# Fitting a nanobody to an SseB N-terminal domain-containing protein

The surface our binder covers is largely helical, with adjoining loops and a little strand, and it mixes hydrophobic side chains with polar and charged ones. It belongs to an SseB protein N-terminal domain-containing protein from an uncultured bacterium.

Target sequence, possibly one domain of the protein: MTKLDEVIAHAYASQGKQEDVNQVYLTLLRSSLFFPTKREMLPNDDEPFRPLYASIDGRYFMLVFDTLERLTEWAGEQFLHMGYVELLGSDLIKGIGENVFLVLNQGVPFYKEFSPDEIKHLKKIVARTDQLRDIP

The binder is a nanobody of 118 residues, whose framework carries the variable loops CDR1, CDR2 and CDR3.

Starting sequence: QVQLQESGGGLVQAGGSLRLSCAASAAVFSTYNLGWYRQAPGKERAAAAAAYVDGDTLAADSVKGRFTISRDNAKNTVYLQMNSLKPEDTAVYYCAAAKDSDDYTVYWGQGTQVTVSS

Backbone model:
Amino acid sequence: MTKLDEVIAHAYASQGKQEDVNQVYLTLLRSSLFFPTKREMLPNDDEPFRPLYASIDGRYFMLVFDTLERLTEWAGEQFLHMGYVELLGSDLIKGIGENVFLVLNQGVPFYKEFSPDEIKHLKKIVARTDQLRDIP
Amino acid sequence: QVQLQESGGGLVQAGGSLRLSCAASAAVFSTYNLGWYRQAPGKERAAAAAAYVDGDTLAADSVKGRFTISRDNAKNTVYLQMNSLKPEDTAVYYCAAAKDSDDYTVYWGQGTQVTVSS
């Protein structure tokens, strides 16, 4: 059980009570998240990373995992072909597109899909937090 | 034509150590990512550790801090040093090789049994 598992399970048990959903959002933003990429696309000083998106029925999805073990279990035998990027959840939310679904922990019982509207909301939370941190 | 030769498996007591070896040709060693997978009874084969051609290494969380992957360029051999072994580490361990290319092929060794007694 990760911290994200706990807060997601609690939000499900309360049938999405807003306080509990807000805890999922805050926990996501404070978590280190892992996402797969091709090794030739790993970030360096001169090239930022670029997320890999799956396209299903005209919608774009990005897979992320809260532990490297969960990513490697999802990747299975293809793990040696892959790289990964580790980012703080707030940094990930800043960098992803607005019309993207974010899928946390696919294949795990406490997975969660974040809609584009939820991502827009998360971007606003991050922007507000950055503004407060920048003002003494 | 990718050939991987594993050795070093066996029976060991819990808390013990074991070192697995995987030898490859110089060409494979220099151009392929190499790693170790394991398959416990009744489970699917899972990644344990990787040594990428660019020098990065990675270990699964379940073995992090206990297993160390390393390379010997003079012998074209990758090692898996397994310390603090537990009964749940009992599995067939496979050396594997893959390129960064898009062909998605993974080449496998024959497997070597590791058995950790309680």

Numbering runs sequentially along each chain and follows no antibody scheme. Each step mutates the parent, meaning the best binder so far, and is compared with it. All structures and outcomes here are computed predictions, and none has been confirmed by experiment.

## Step 1: Y52->K and T105->R

Together, Y52->K and T105->R may make the binder less potent than the parent, according to the prediction. They add positive charge to CDR2 and CDR3 and remove an aromatic ring. Neither design can be placed reliably on the target, so contacts cannot explain the loss or assign it to either mutation. We keep the starting design.

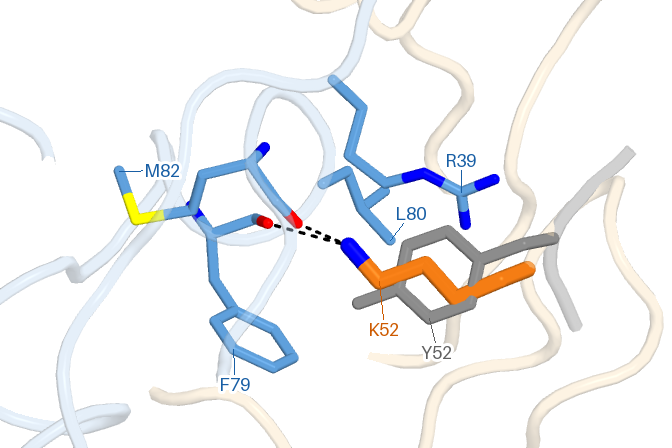
Y52->K near target R39, F79, L80 and M82, with the old side chain in gray, the new one in orange and target residues in blue. Each close-up shows one of several predicted models, with close polar atoms joined by dashes; the text follows the consensus of the predictions, so the two can differ.

## Step 2: Y52->M

With Y52->M installed, the nanobody is expected to be a roughly equivalent binder. Methionine replaces the CDR2 ring with a flexible hydrophobic chain. The binding geometry is uncertain before and after, so the tie says little about what this position needs. The parent stays.

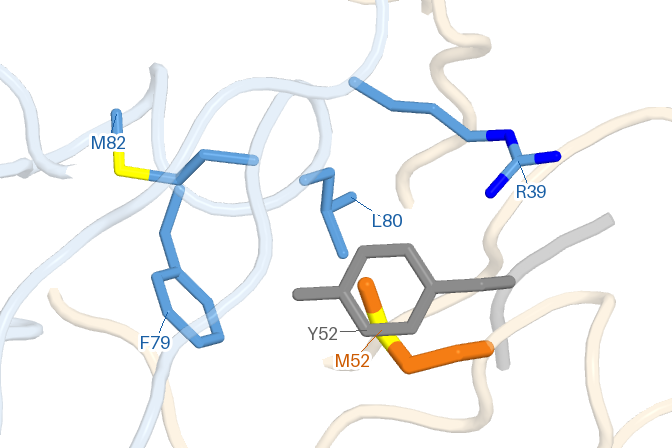
Y52->M with target R39, F79, L80 and M82.

## Step 3: G35->W

Against the target, the G35->W variant is predicted to perform worse than the parent. At the end of CDR1, the smallest residue becomes the largest. Crowding is plausible, but there is no dependable complex in which to check it. We retain glycine.

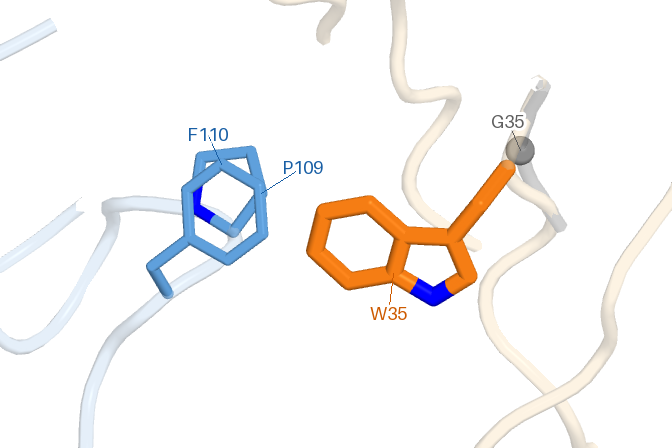
G35->W near target P109 and F110, with the old binder laid onto the new pose.

## Step 4: L58->Y

It seems that L58->Y, placed in the parent, is highly favorable to predicted binding. With leucine at this CDR2 position, the nanobody has no well-defined placement. With tyrosine it settles onto the target, and the new ring lies against target L68, T72 and F79.

A broad, flat ring can cover aliphatic side chains while also meeting a phenylalanine, so we infer that it anchors the binder on this helical patch. The variant becomes the parent.

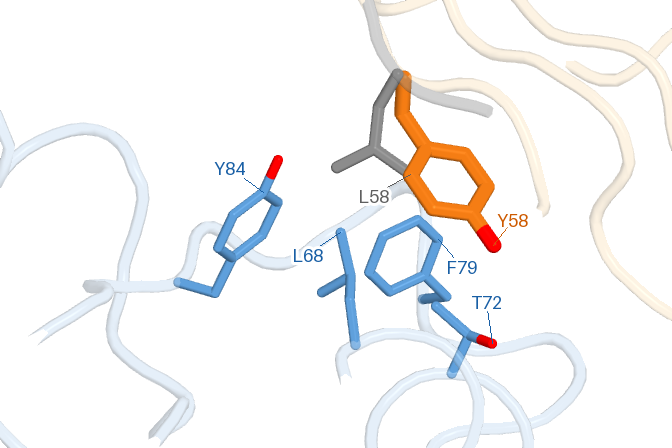
L58->Y with target L68, T72, F79 and Y84.

## Step 5: Y58->D

The prediction suggests that Y58->D renders the binder far less potent than the parent. The ring's contacts with target L68, T72 and F79 give way to an uncertain placement of the whole nanobody. Aspartate is short and costly to strip of water, which probably makes it a poor match for a mostly nonpolar patch. Tyrosine stays.

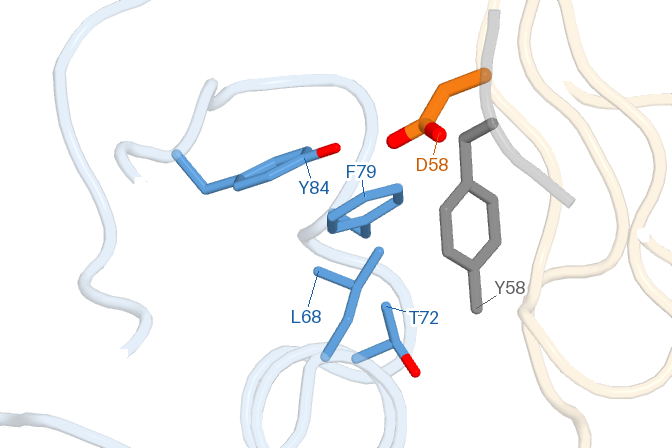
Y58->D beside target L68, T72, F79 and Y84.

## Step 6: Y58->I and D102->Q

With Y58->I and D102->Q installed, the nanobody is predicted to be a greatly inferior binder. In the parent, binder Y58 rests on target L68, T72 and F79, while D102 in CDR3 forms a salt bridge with target K38. The variant has no reliable binding geometry.

Isoleucine is hydrophobic but lacks a flat face, like the original leucine, and glutamine lacks the charge for a salt bridge. Either loss could matter, and this step cannot separate them. Neither mutation is kept.

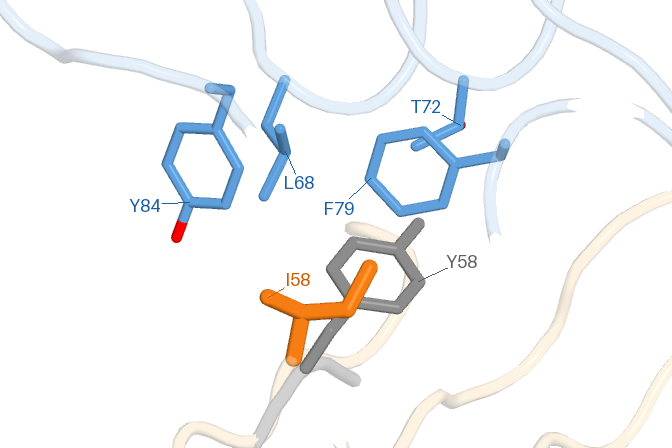
Y58->I with target L68, T72, F79 and Y84.

## Step 7: Y58->H

The Y58->H variant performs worse than the parent in the modelled comparison. Histidine still meets target L68, T72 and F79. Elsewhere, the backbone of binder D61 gains a hydrogen bond to target E69, while binder Y37 loses its bond to the backbone of target L80.

An aromatic ring seems able to preserve the placement, but this smaller, more polar one probably covers the patch less well. We keep tyrosine.

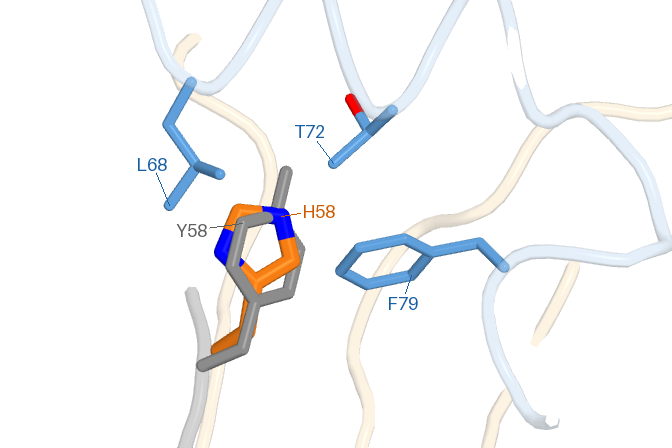
Y58->H against target L68, T72 and F79.

## Step 8: V28->T and Y52->W

Placed together in the parent, V28->T and Y52->W appear favorable to computed binding. Position 28 in CDR1 makes no persistent target contact with either residue. In CDR2, Y52 lies against target R39, whereas W52 also reaches target F79 and hydrogen bonds to the target backbone at L80 and M82.

The wider interface adjusts. Framework W108 gains a hydrogen bond to target E77. Binder N33 loses its packing against target L80, and the hydrogen bonds from binder Y37 to the target L80 backbone and from the binder K99 backbone to target H81 disappear.

The larger ring is a plausible source of the gain, though the pairing prevents us from crediting it alone. Both mutations pass into the new parent.

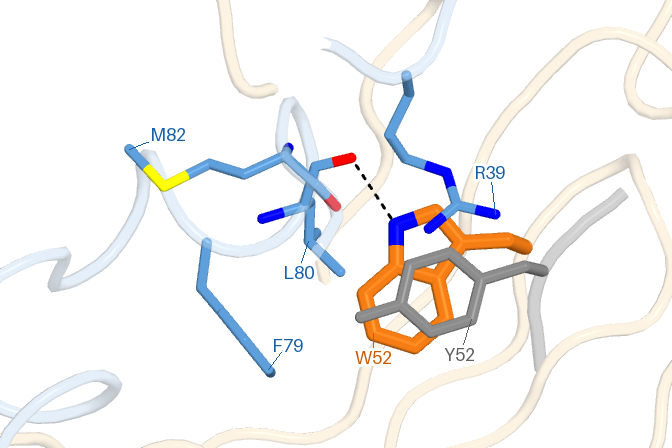
Y52->W with target R39, F79, L80 and M82.

## Step 9: D102->L

D102->L may leave the binder less potent than the parent, as modelled. In this parent the CDR3 aspartate only grazes target H81, and leucine merely brushes target E40. Binder Y104 gains a backbone hydrogen bond to target H81 but stops resting on target Q78, and binder W108 loses its bond to target E77.

Leucine apparently finds no hydrophobic surface to cover and may shift the loop. The aspartate stays.

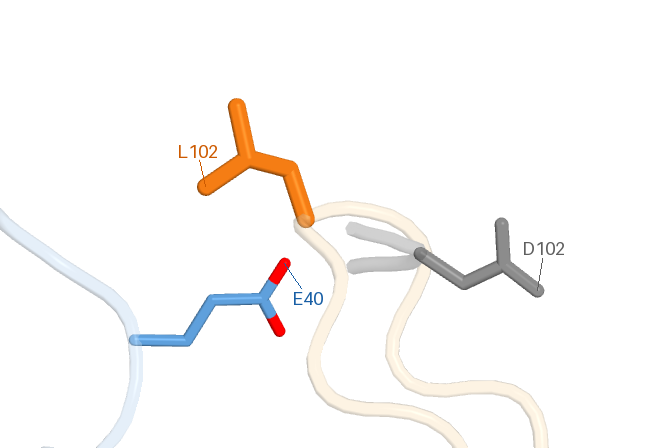
D102->L near target E40.

## Step 10: G35->S

With G35->S installed, we expect an inferior binder. Glycine makes only glancing contact with target L80, whereas serine presses against it. However, binder Y37 loses its packing on that leucine, binder W52 its hydrogen bond to the target M82 backbone, and binder W108 its bond to target E77.

Even a small side chain may occupy room that the surfaces need to fit together. A new contact can thus cost more than it brings, and we keep glycine.

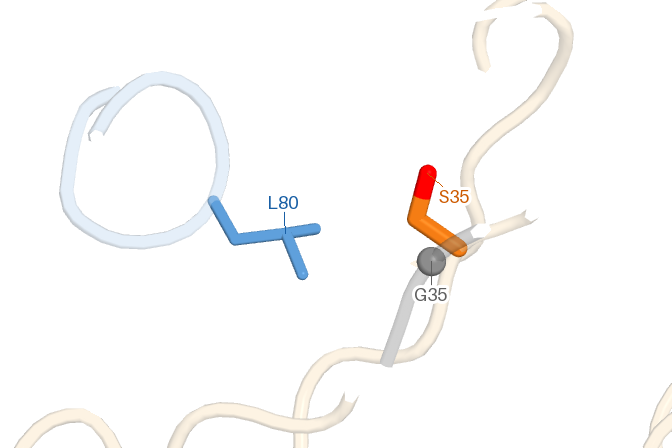
G35->S beside target L80.

## Step 11: W52->R

Against the target, the W52->R variant is computed to perform far worse than the parent. Tryptophan's packing against target R39 and F79 is gone, as is its bond to the L80 backbone, although a bond to the M82 backbone survives. The new arginine sits close to target R39, and binder D56 loses its salt bridge to that residue. Binder W108 also lets go of its bond to target E77.

Binder D100 now meets target R39, and the backbones of binder K99 and Y104 bond to target H81, without making up the difference. Repulsion between like charges and loss of the ring probably both contribute. Tryptophan stays.

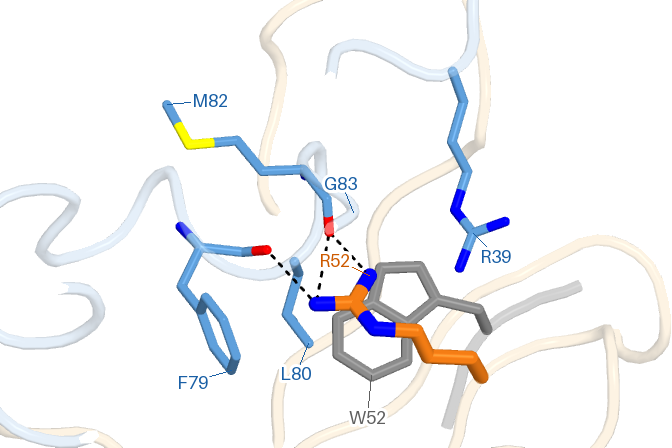
W52->R with target R39, F79, L80, M82 and G83.

## Step 12: Y104->Q and V106->G

It seems that Y104->Q and V106->G are jointly unfavorable to predicted binding. In the parent's CDR3, Y104 lies against target Q78 and bonds to it through its own backbone, while V106 rests on target E77. Glutamine only skims target Q78 and H81, and glycine scarcely reaches H81.

The backbones of binder K99 and S101 gain hydrogen bonds to target H81, but binder W52, T105 and W108 lose theirs to target L80, H81 and E77, respectively. Both mutations remove packing surface, and glycine may also loosen the loop, so either could be responsible. The parent is unchanged.

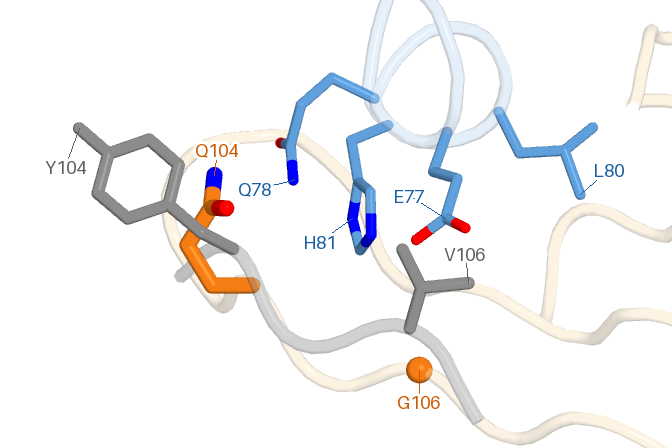
Y104->Q and V106->G with target E77, Q78, L80 and H81.

## Step 13: D103->N

D103->N is predicted to leave the binder about as potent as the parent. This CDR3 aspartate makes only light contact with target H81, and asparagine forms a backbone hydrogen bond to it. The side chains are similar in shape, and the charge appears to matter little here. With no clear gain, the mutation is not carried forward.

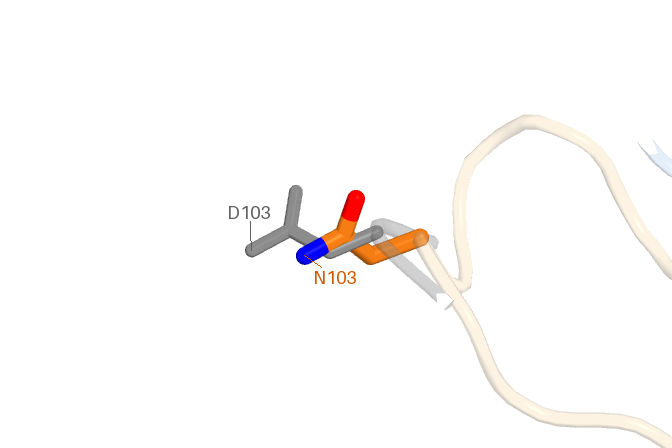
D103->N, with no target residue close enough to be drawn.

## Step 14: G35->T

With G35->T installed, the nanobody is expected to prove a much poorer binder. The parent's glycine sits just within reach of target L80, but with threonine the whole complex becomes uncertain. Tryptophan, serine and threonine all lose to glycine, which suggests that this position needs either empty space or glycine's backbone freedom. Glycine stays.

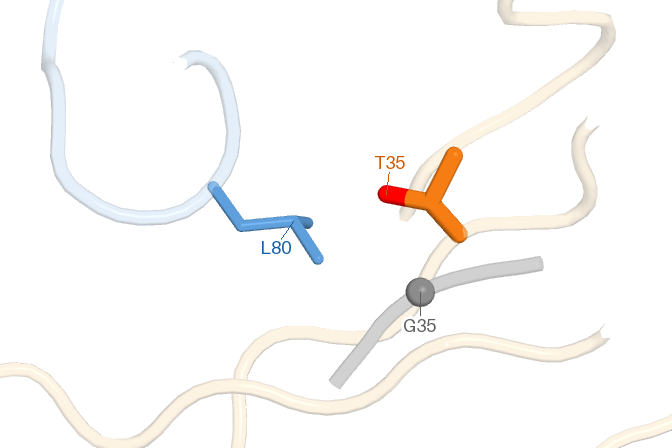
G35->T near target L80.

## Step 15: Y58->R

The Y58->R variant performs far worse than the parent in the prediction. Arginine still meets target L68 but gives up T72 and F79, and binder W108 loses its hydrogen bond to target E77. A flexible, charged chain apparently cannot span the patch as a rigid ring does. We retain tyrosine.

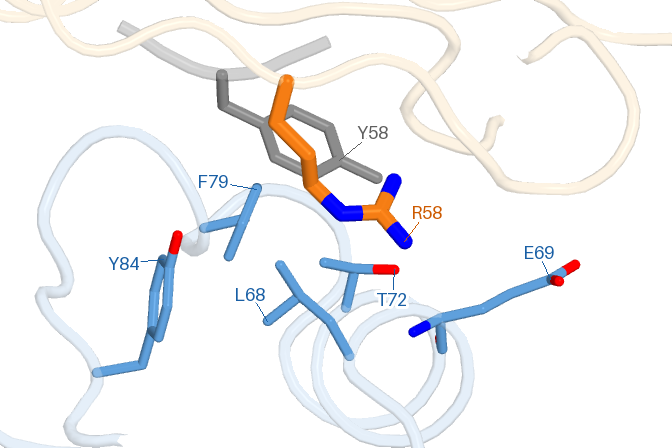
Y58->R with target L68, E69, T72, F79 and Y84.

## Step 16: T105->L and V106->L

Introduced together, T105->L and V106->L appear unfavorable to modelled binding. CDR3 position 105 keeps its backbone hydrogen bond to target H81, and binder D103 gains a similar bond. Position 106 moves from target E77 onto L80 and H81, while binder W108 loses its bond to E77.

The bulkier pair may draw the loop away from target E77, though we cannot say which leucine matters. Neither is kept.

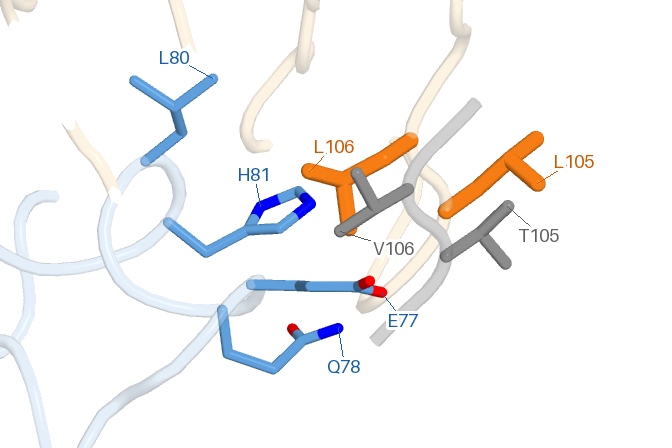
T105->L and V106->L with target E77, Q78, L80 and H81.

## The resulting design

The best design is the one from step 8, carrying V28->T, Y52->W and L58->Y. It is predicted to bind far better than the start, with moderate confidence in its interface.

Final sequence: QVQLQESGGGLVQAGGSLRLSCAASAATFSTYNLGWYRQAPGKERAAAAAAWVDGDTYAADSVKGRFTISRDNAKNTVYLQMNSLKPEDTAVYYCAAAKDSDDYTVYWGQGTQVTVSS

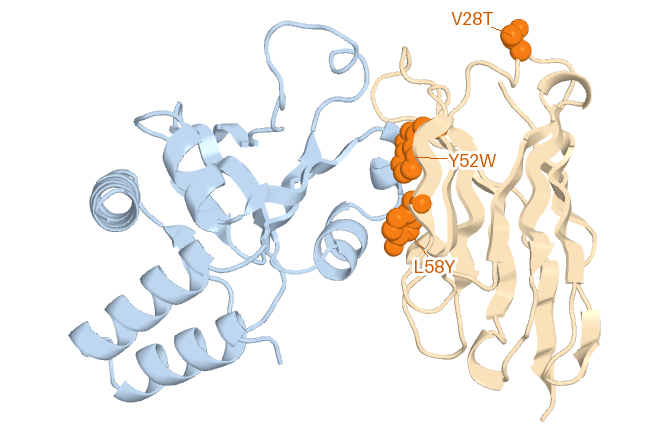
The whole final complex, with the target in pale blue, the binder in pale orange and side chains that differ from the start as orange spheres.

## What this target wants from a binder

The predictions favor aromatic anchors in CDR2. The clearest is tyrosine at 58, spanning target L68, T72 and F79. Tryptophan at 52 is also favored, lying against target R39 and F79 and bonding to the backbone of L80 and M82. Nearby, binder D54 and D56 form salt bridges with target R39, which suggests a preference for acidic residues, although no step varies them.

The target stretch from G76 to H81 is held more diffusely. Binder N33, Y37 and A98 gather around target L80, where the predictions favor glycine at binder position 35. In CDR3, aromatic Y104 and compact V106 cover target Q78 and E77, and the T105 backbone bonds to target H81. Framework R45 forms a salt bridge with target E77, and framework W108 gives it a hydrogen bond whose loss accompanies many of the poorer variants.

The predictions argue against charged or non-aromatic residues at 58, positive charge at 52, added bulk at 35 and leucine at 102. They also disfavor trimming 104 and 106 together or enlarging 105 and 106 together. Extra hydrogen bonds to target H81 bring no evident predicted gain, so they are a poor trade for the aromatic contacts or the hold on target E77.